The target is a DUF1699 domain-containing protein, with this sequence: MKIRVVSSKNEIRSLKPDEKMVHLAFRPSNVDLLALLQRCPRLKLIQVPPSYKRTMSSAISVFLDMQGVEVVEGDVWGHRKDLDAYFTVHDQTVEDIRGMVGRGMPPEVMAAEVQKTAKLAPELIKYIARTMASA

The starting design is a 65-residue minibinder: SIEERLYQRDLSSLREIGKKNGMDLDPVIDMVEKEHARIKSKRKLRIFLRAGVKLAKEIAEEAKQ

The predicted pose of the binder on its target:
């Protein structure tokens, strides 16, 4: 599972149109979010910096929800974007989450368990789990 | 129909907000038009369009700061 790391609003214009998951390593304005949606029509997930969601208005939240885009808070701890534009969730971590979903593990318990061995945000872990349960 | 007139009124509001604030709201308008073609629920379409109008107003307020 690969997440495109975006370092600035100016980078949005250069994204591939087929990106489904992005991480914004900056606090986006509403204009930045609209540009991202327009550039990436297949987008499903935006990871934003911690504390960003409490500053979001109901208007942008409704707009994103109706476009089928989920917003999660998180970080990509220690990721070297100069080496790889994509942050990788390792296959073993994805399979561990799949097994926990199959066993009916509660989301909060699952996030805590995965975090013992992987540097992933709790909301991202829960998002991944939701994609397996609903599909 | 009354739904179509309400839709066109709200769409005109988006364009007016863009004009008054020197903003390019074509991305918002394009997304609304795409959803107008897809969404069969008139209630959902209206909720989405009004969220778009409110969002345009918020962007205009951001530009003042």
């Amino acid at each position: 599972m690969k997440i495109r790391v975006v370092s600035s609003k100016n980078e949005i214009r250069s994204l591939k149109p087929d990106e489904k998951m992005v991480h914004l390593a900056f606090r986006p304005s509403n204009v930045d979010l609209l540009a991202l949606l327009q550039r990436c029509p297949r987008l499903k997930l935006i990871q934003v910096p911690p504390s960003y969601k409490r500053t979001m208005s109901s208007a942008i939240s409704v707009f994103l929800d109706m476009q089928g885009v989920e917003v999660v808070e998180g970080d990509v701890w220690g990721h070297r974007k100069d080496l790889d534009a994509y942050f990788t969730v390792h296959d073993q971590t994805v399979e561990d989450i799949r097994g926990m979903v199959g066993r009916g593990m509660p989301p909060e318990v699952m996030a805590a368990e995965v975090q013992k061995t992987a540097k992933l945000a709790p909301e991202l872990i829960k998002y991944i789990a939701r994609t397996m349960a609903s599909a | 129909s009354i739904e179509e007139r309400l839709y066109q009124r709200d769409l005109s509001s988006l364009r007016e907000i863009g004009k008054k604030n020197g903003m390019d709201l074509d991305p918002v308008i394009d997304m609304v038009e795409k959803e107008h073609a897809r969404i069969k629920s008139k209630r959902k379409l209206r909720i989405f369009l009004r969220a778009g109008v409110k969002l345009a107003k918020e962007i205009a307020e951001e530009a003042k700061q």

The site is a mostly helical surface of the target, where L34, L37, I60, V62, F63 and M66 form a hydrophobic patch bordered by polar N30, Q38, S57, S58 and Q67. The binder meets it with its second and third helices. All structures and effects on binding here are computed, and none has been checked by experiment. Each round mutates the current lead, the best binder up to that point.

Round 1 tries M to G at position 31 with A to G at position 51, and predicted binding drops. In the starting design, M31 rests against target L37, Q38 and F63, and A51 against target V62. The variant cannot be placed reliably on the target. Glycine removes both side chains and tends to loosen helices, which could explain the loss, but neither mutation is tested alone.

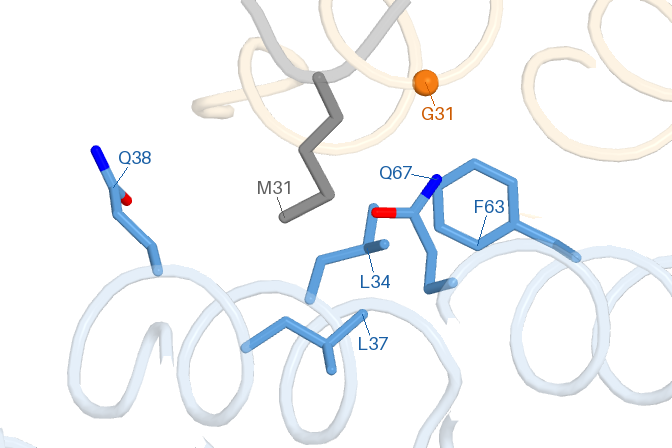
M to G at position 31 beside target L34, L37, Q38, F63 and Q67, with the old side chain gray, the new one orange and target residues blue. In every panel, a dashed line is a polar contact in that particular model; the text follows the consensus of the predictions, so the two can differ.

In round 2, F to L at position 48 is likely neutral for binding. Leucine on this third-helix position touches target F63 and M66 as phenylalanine does, and binder L55 adds a contact with target A59. The patch does not seem to need an aromatic ring here. With no clear gain, the starting design remains the current lead.

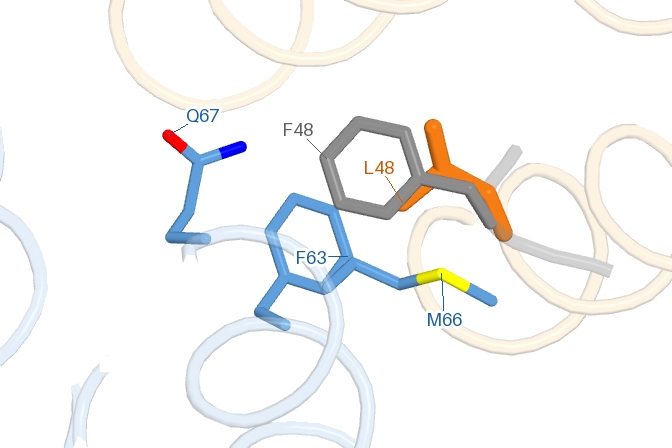
F to L at position 48, with target F63, M66 and Q67.

In round 3, the predicted effect of E to W at position 58 is to weaken binding greatly. The glutamate hydrogen bonds to target S57, whereas the tryptophan variant has no dependable bound arrangement. A bulky ring that lacks the carboxylate's accepting oxygens probably suits this polar edge poorly.

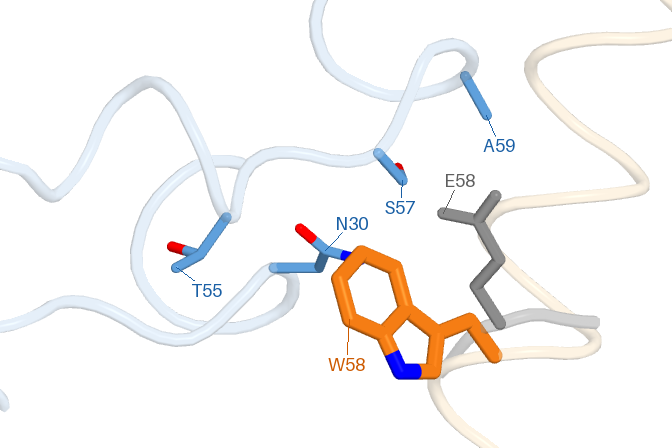
E to W at position 58, with target N30, T55, S57 and A59.

The round 4 variant, E to F at position 35, should bind more tightly than the current lead. This second-helix position gives up a hydrogen bond to target Q67 and settles against target M66. Covering methionine with an aromatic ring plausibly pays more than a hydrogen bond that competes with water. F35 is carried forward.

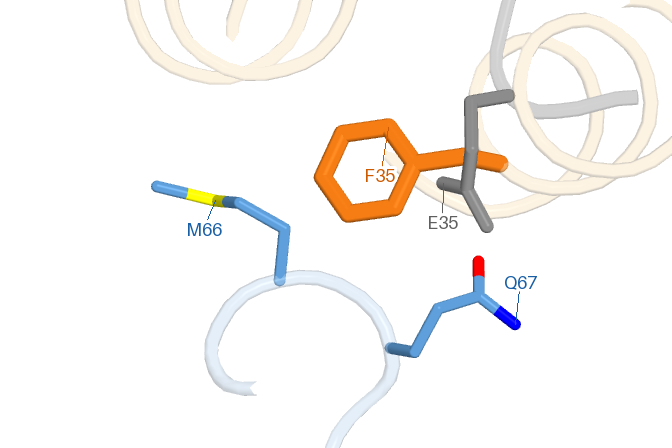
E to F at position 35, with target M66 and Q67.

Following F to L at position 48 in round 5, the target is expected to be bound better than by the current lead. Leucine keeps the contacts with target F63 and M66 and drops the one that F48 now makes with Q67. Binder F35 gains target F63 and Q67, and binder V32 also reaches F63, while binder P27 leaves target Q38 and M31 leaves target Q67. Since the same mutation looks neutral alongside E35, the smaller side chain may help by making room for the F35 ring. The current lead now carries F35 and L48.

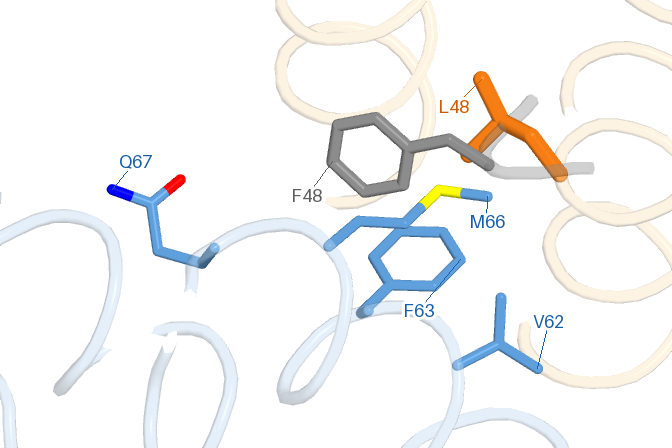
F to L at position 48, with target V62, F63, M66 and Q67.

Round 6 tries E to T at position 62, and modelled binding falls. Near the end of the third helix, the glutamate lies against target N30 and hydrogen bonds to it. Threonine makes no lasting contact, probably because it is too short to span the gap.

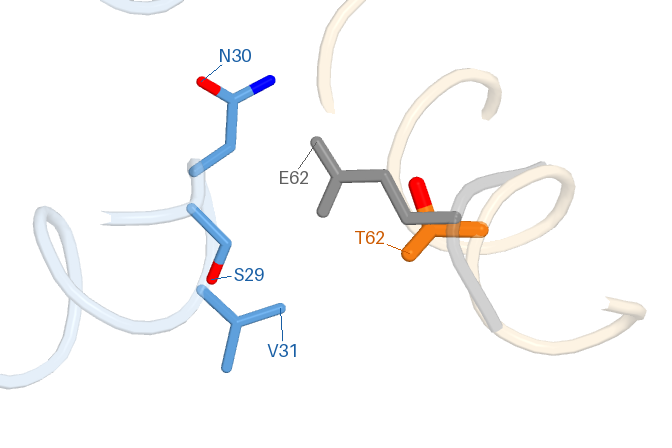
E to T at position 62, with target S29, N30 and V31.

In round 7, E to N at position 62 is likely detrimental to binding. Asparagine also loses hold of target N30, and binder A51 slips off target A59. The ability to form hydrogen bonds seems insufficient in a side chain that is shorter than glutamate and uncharged.

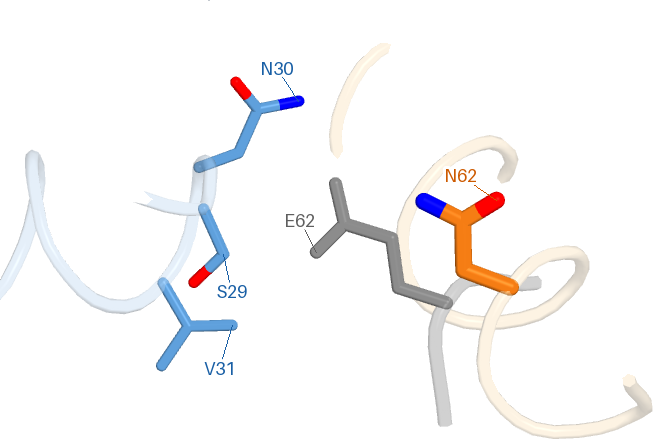
E to N at position 62, with target S29, N30 and V31.

In round 8, the computed effect of D to S at position 30 is to leave binding about as it is. Both side chains only graze target Q38 from the second helix, so there appears to be little to gain or lose. The current lead keeps D30.

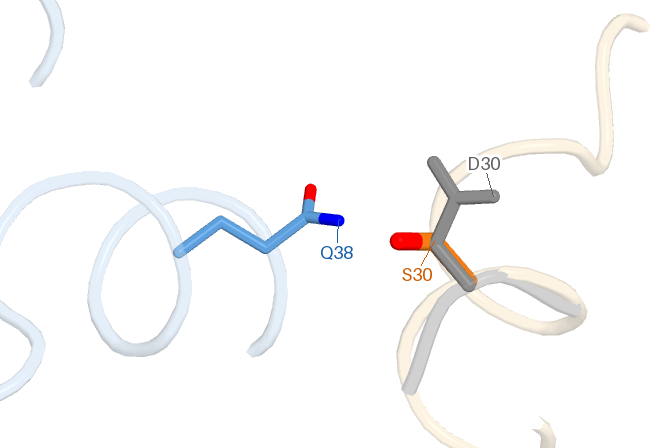
D to S at position 30, with target Q38.

The round 9 variant, R to M at position 38, should bind about as well as the current lead. Arginine donates a hydrogen bond to the backbone of target M66, while methionine finds no stable partner on the target. That bond apparently adds little, perhaps because water can replace it. R38 stays.

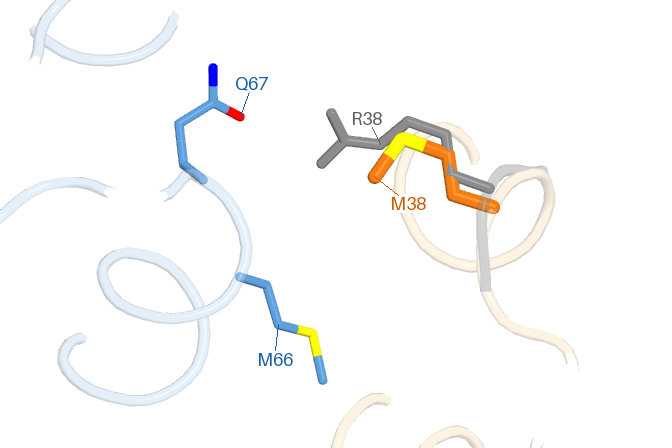
R to M at position 38, with target M66 and Q67.

Following V to A at position 28 in round 10, predicted binding is far worse than the current lead's. Valine only brushes target L34 and F63, yet the smaller alanine packs against both. Nearby, binder P27 gains target Q38, and binder M31 trades Q38 for Q67. Binder F35 loses target F63, and R38 loses its bond to the target M66 backbone. The second helix may shift to fill the space valine leaves, disturbing the fit along its length.

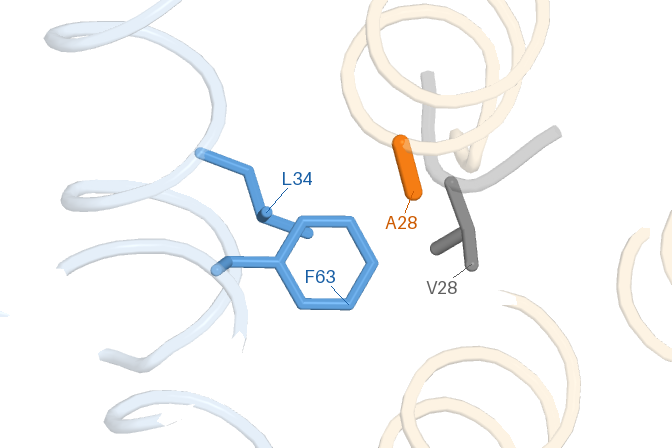
V to A at position 28, with target L34 and F63.

Round 11 tries I to W at position 47 with L to V at position 55, and modelled binding drops sharply. Either residue at 47 touches target V62. Binder L55 spans target N30, L34, A59, I60 and F63, but valine reaches only A59 and F63. Binder A51 also loses F63, and the hydrogen bonds from binder K54 to target S58 and binder E62 to target N30 disappear. An underfilled position 55 is a plausible cause, though the tryptophan's share cannot be separated.

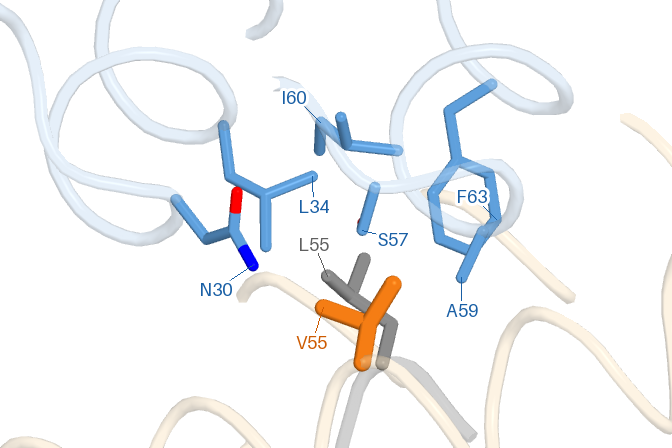
L to V at position 55, with target N30, L34, S57, A59, I60 and F63.

In round 12, E to H at position 62 is likely to harm binding. Histidine keeps neither the packing nor the hydrogen bond with target N30. Threonine, asparagine and histidine all lose this contact, which suggests that it depends on glutamate's combination of flexible reach and a carboxylate.

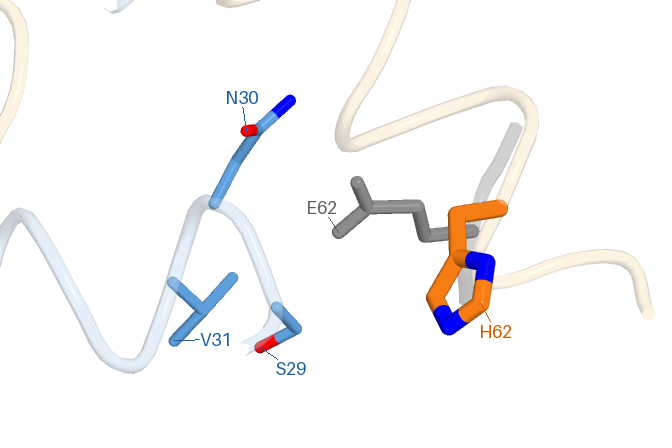
E to H at position 62, with target S29, N30 and V31.

In round 13, I to R at position 47 leaves predicted binding essentially unchanged. Arginine lies against target V62 as isoleucine does, and adds a salt bridge to target D65. The cost of ordering a long side chain and stripping water from its charge may cancel the benefit. The current lead keeps I47.

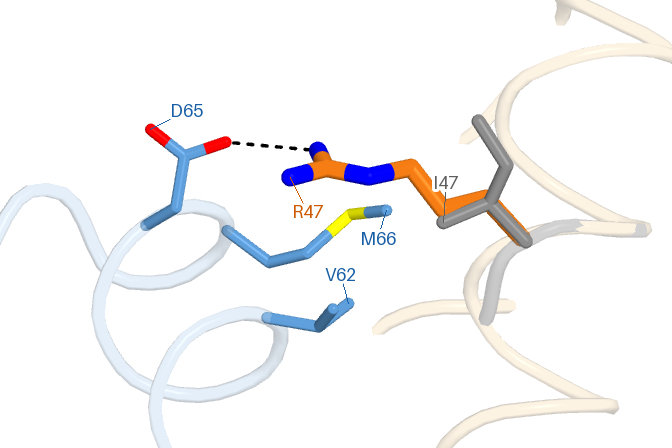
I to R at position 47, with target V62, D65 and M66.

The round 14 variant, G to W at position 52, should bind far less tightly than the current lead. Glycine sits in the third helix, just within reach of target F63, and with tryptophan no reliable complex emerges. There is probably no room for so large a ring where the helix passes close to the target.

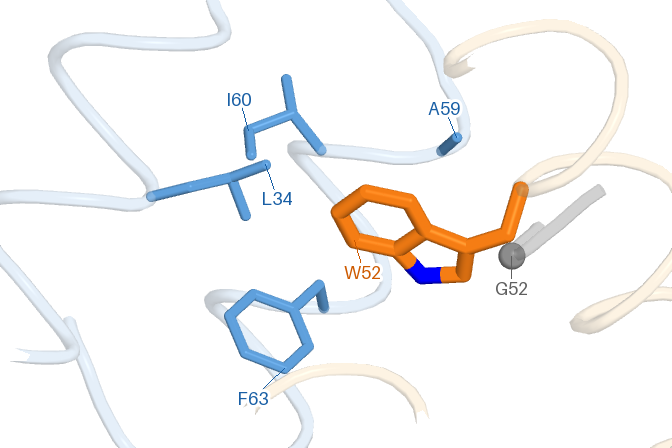
G to W at position 52, with target L34, A59, I60 and F63.

Following M to V at position 23 in round 15, binding is expected to be better than the current lead's. Neither residue at this loop position touches the target consistently, so the contacts do not explain the gain. V23 joins F35 and L48 in the current lead.

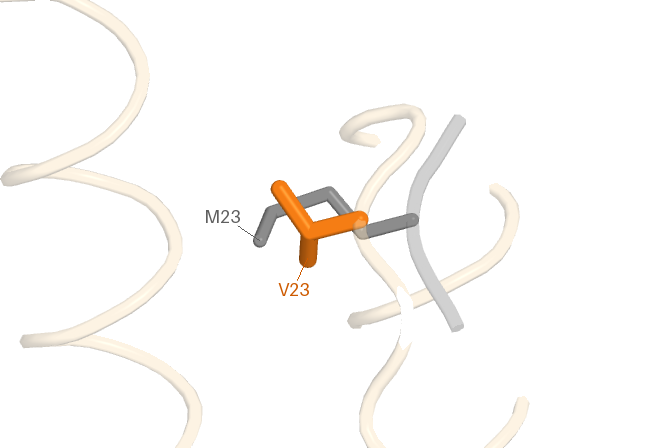
M to V at position 23, with no target residue near enough to draw.

Round 16 tries L to Y at position 55, and computed binding falls steeply. Tyrosine keeps leucine's contacts with target N30, L34, A59, I60 and F63 and adds a hydrogen bond to the N30 backbone, while binder V28 gains target L34. However, binder A51 loses target A59 and F63, and binder K34 loses its hydrogen bond to target Q67. The larger ring may prop the surfaces apart. Together with the valine variant, this suggests a space sized for leucine.

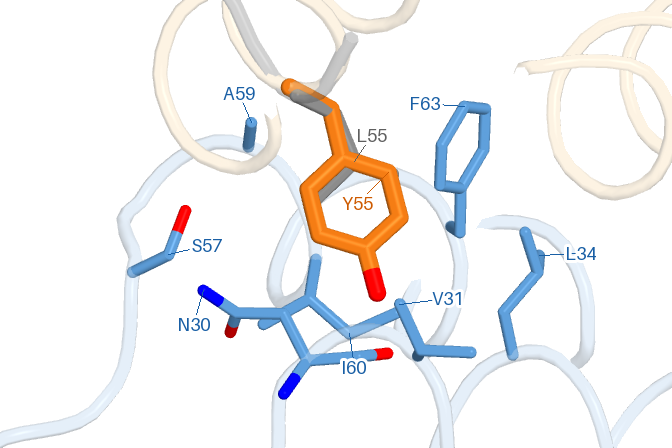
L to Y at position 55, with target N30, V31, L34, S57, A59, I60 and F63.

In round 17, I to Y at position 59 is likely very detrimental to binding. Both side chains meet target V31, but with tyrosine, binder P27 loses target L34, binder V28 loses target F63, and binder E62 no longer hydrogen bonds to target N30. Here too, extra bulk seems to preserve the local contact while displacing others.

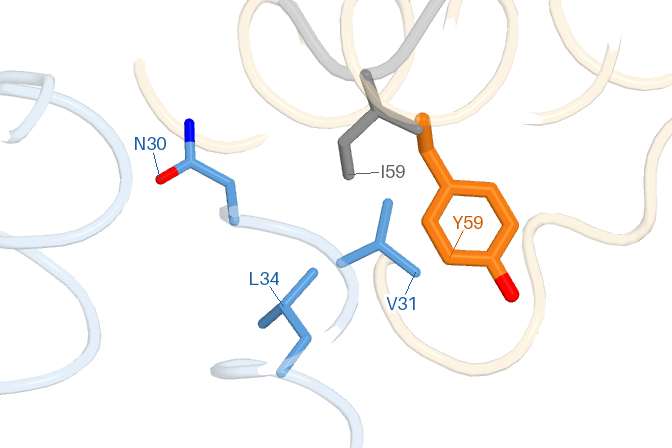
I to Y at position 59, with target N30, V31 and L34.

In round 18, the predicted effect of D to A at position 10 with L to I at position 14 is to strengthen binding. Both lie in the first helix and make no sustained target contact before or after. Elsewhere, the backbone of binder P27 gains a hydrogen bond to target Q38, and binder L48 loses target F63. The effect may pass through the binder's own fold, but the contacts do not settle this, and neither mutation can be credited alone. Both are kept.

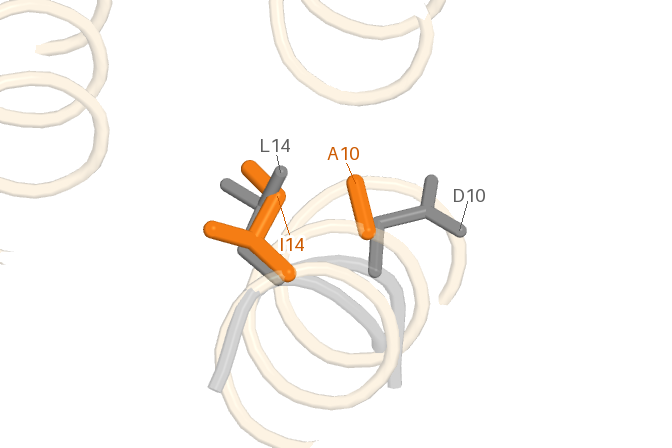
D to A at position 10 and L to I at position 14, with no target residue near enough to draw.

The best design overall carries A10, I14, V23, F35 and L48. It is predicted to bind far better than the starting design, with a confidently modelled interface, and its sequence is: SIEERLYQRALSSIREIGKKNGVDLDPVIDMVEKFHARIKSKRKLRILLRAGVKLAKEIAEEAKQ

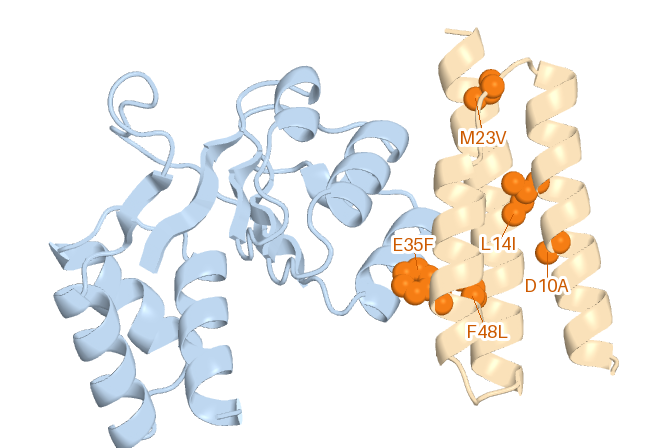
The whole final complex, with the target pale blue, the binder pale orange and side chains that differ from the start as orange spheres.

Against this target, the predictions favor closely fitted hydrophobic side chains over the patch around F63. On the binder's second helix, M31 covers target L34, L37, Q38 and F63, V32 meets F63, and an aromatic F35 covers F63, M66 and Q67, doing better with leucine than phenylalanine at position 48. On the third helix, small A51 and medium-sized L55 sit against target A59 and F63, and I59 meets target V31. At the polar edge, the predictions favor glutamate at binder positions 58 and 62, both bonding to target N30 and the former also to S57. Binder positions 30, 38 and 47 tolerate the substitutions tried, and positions away from the interface are worth varying. The predictions argue against large aromatics at binder positions 52, 55, 58 and 59, against shrinking V28, and against replacing E62. On the weaker evidence of paired mutations, they also argue against valine at 55 and glycine at 31 and 51.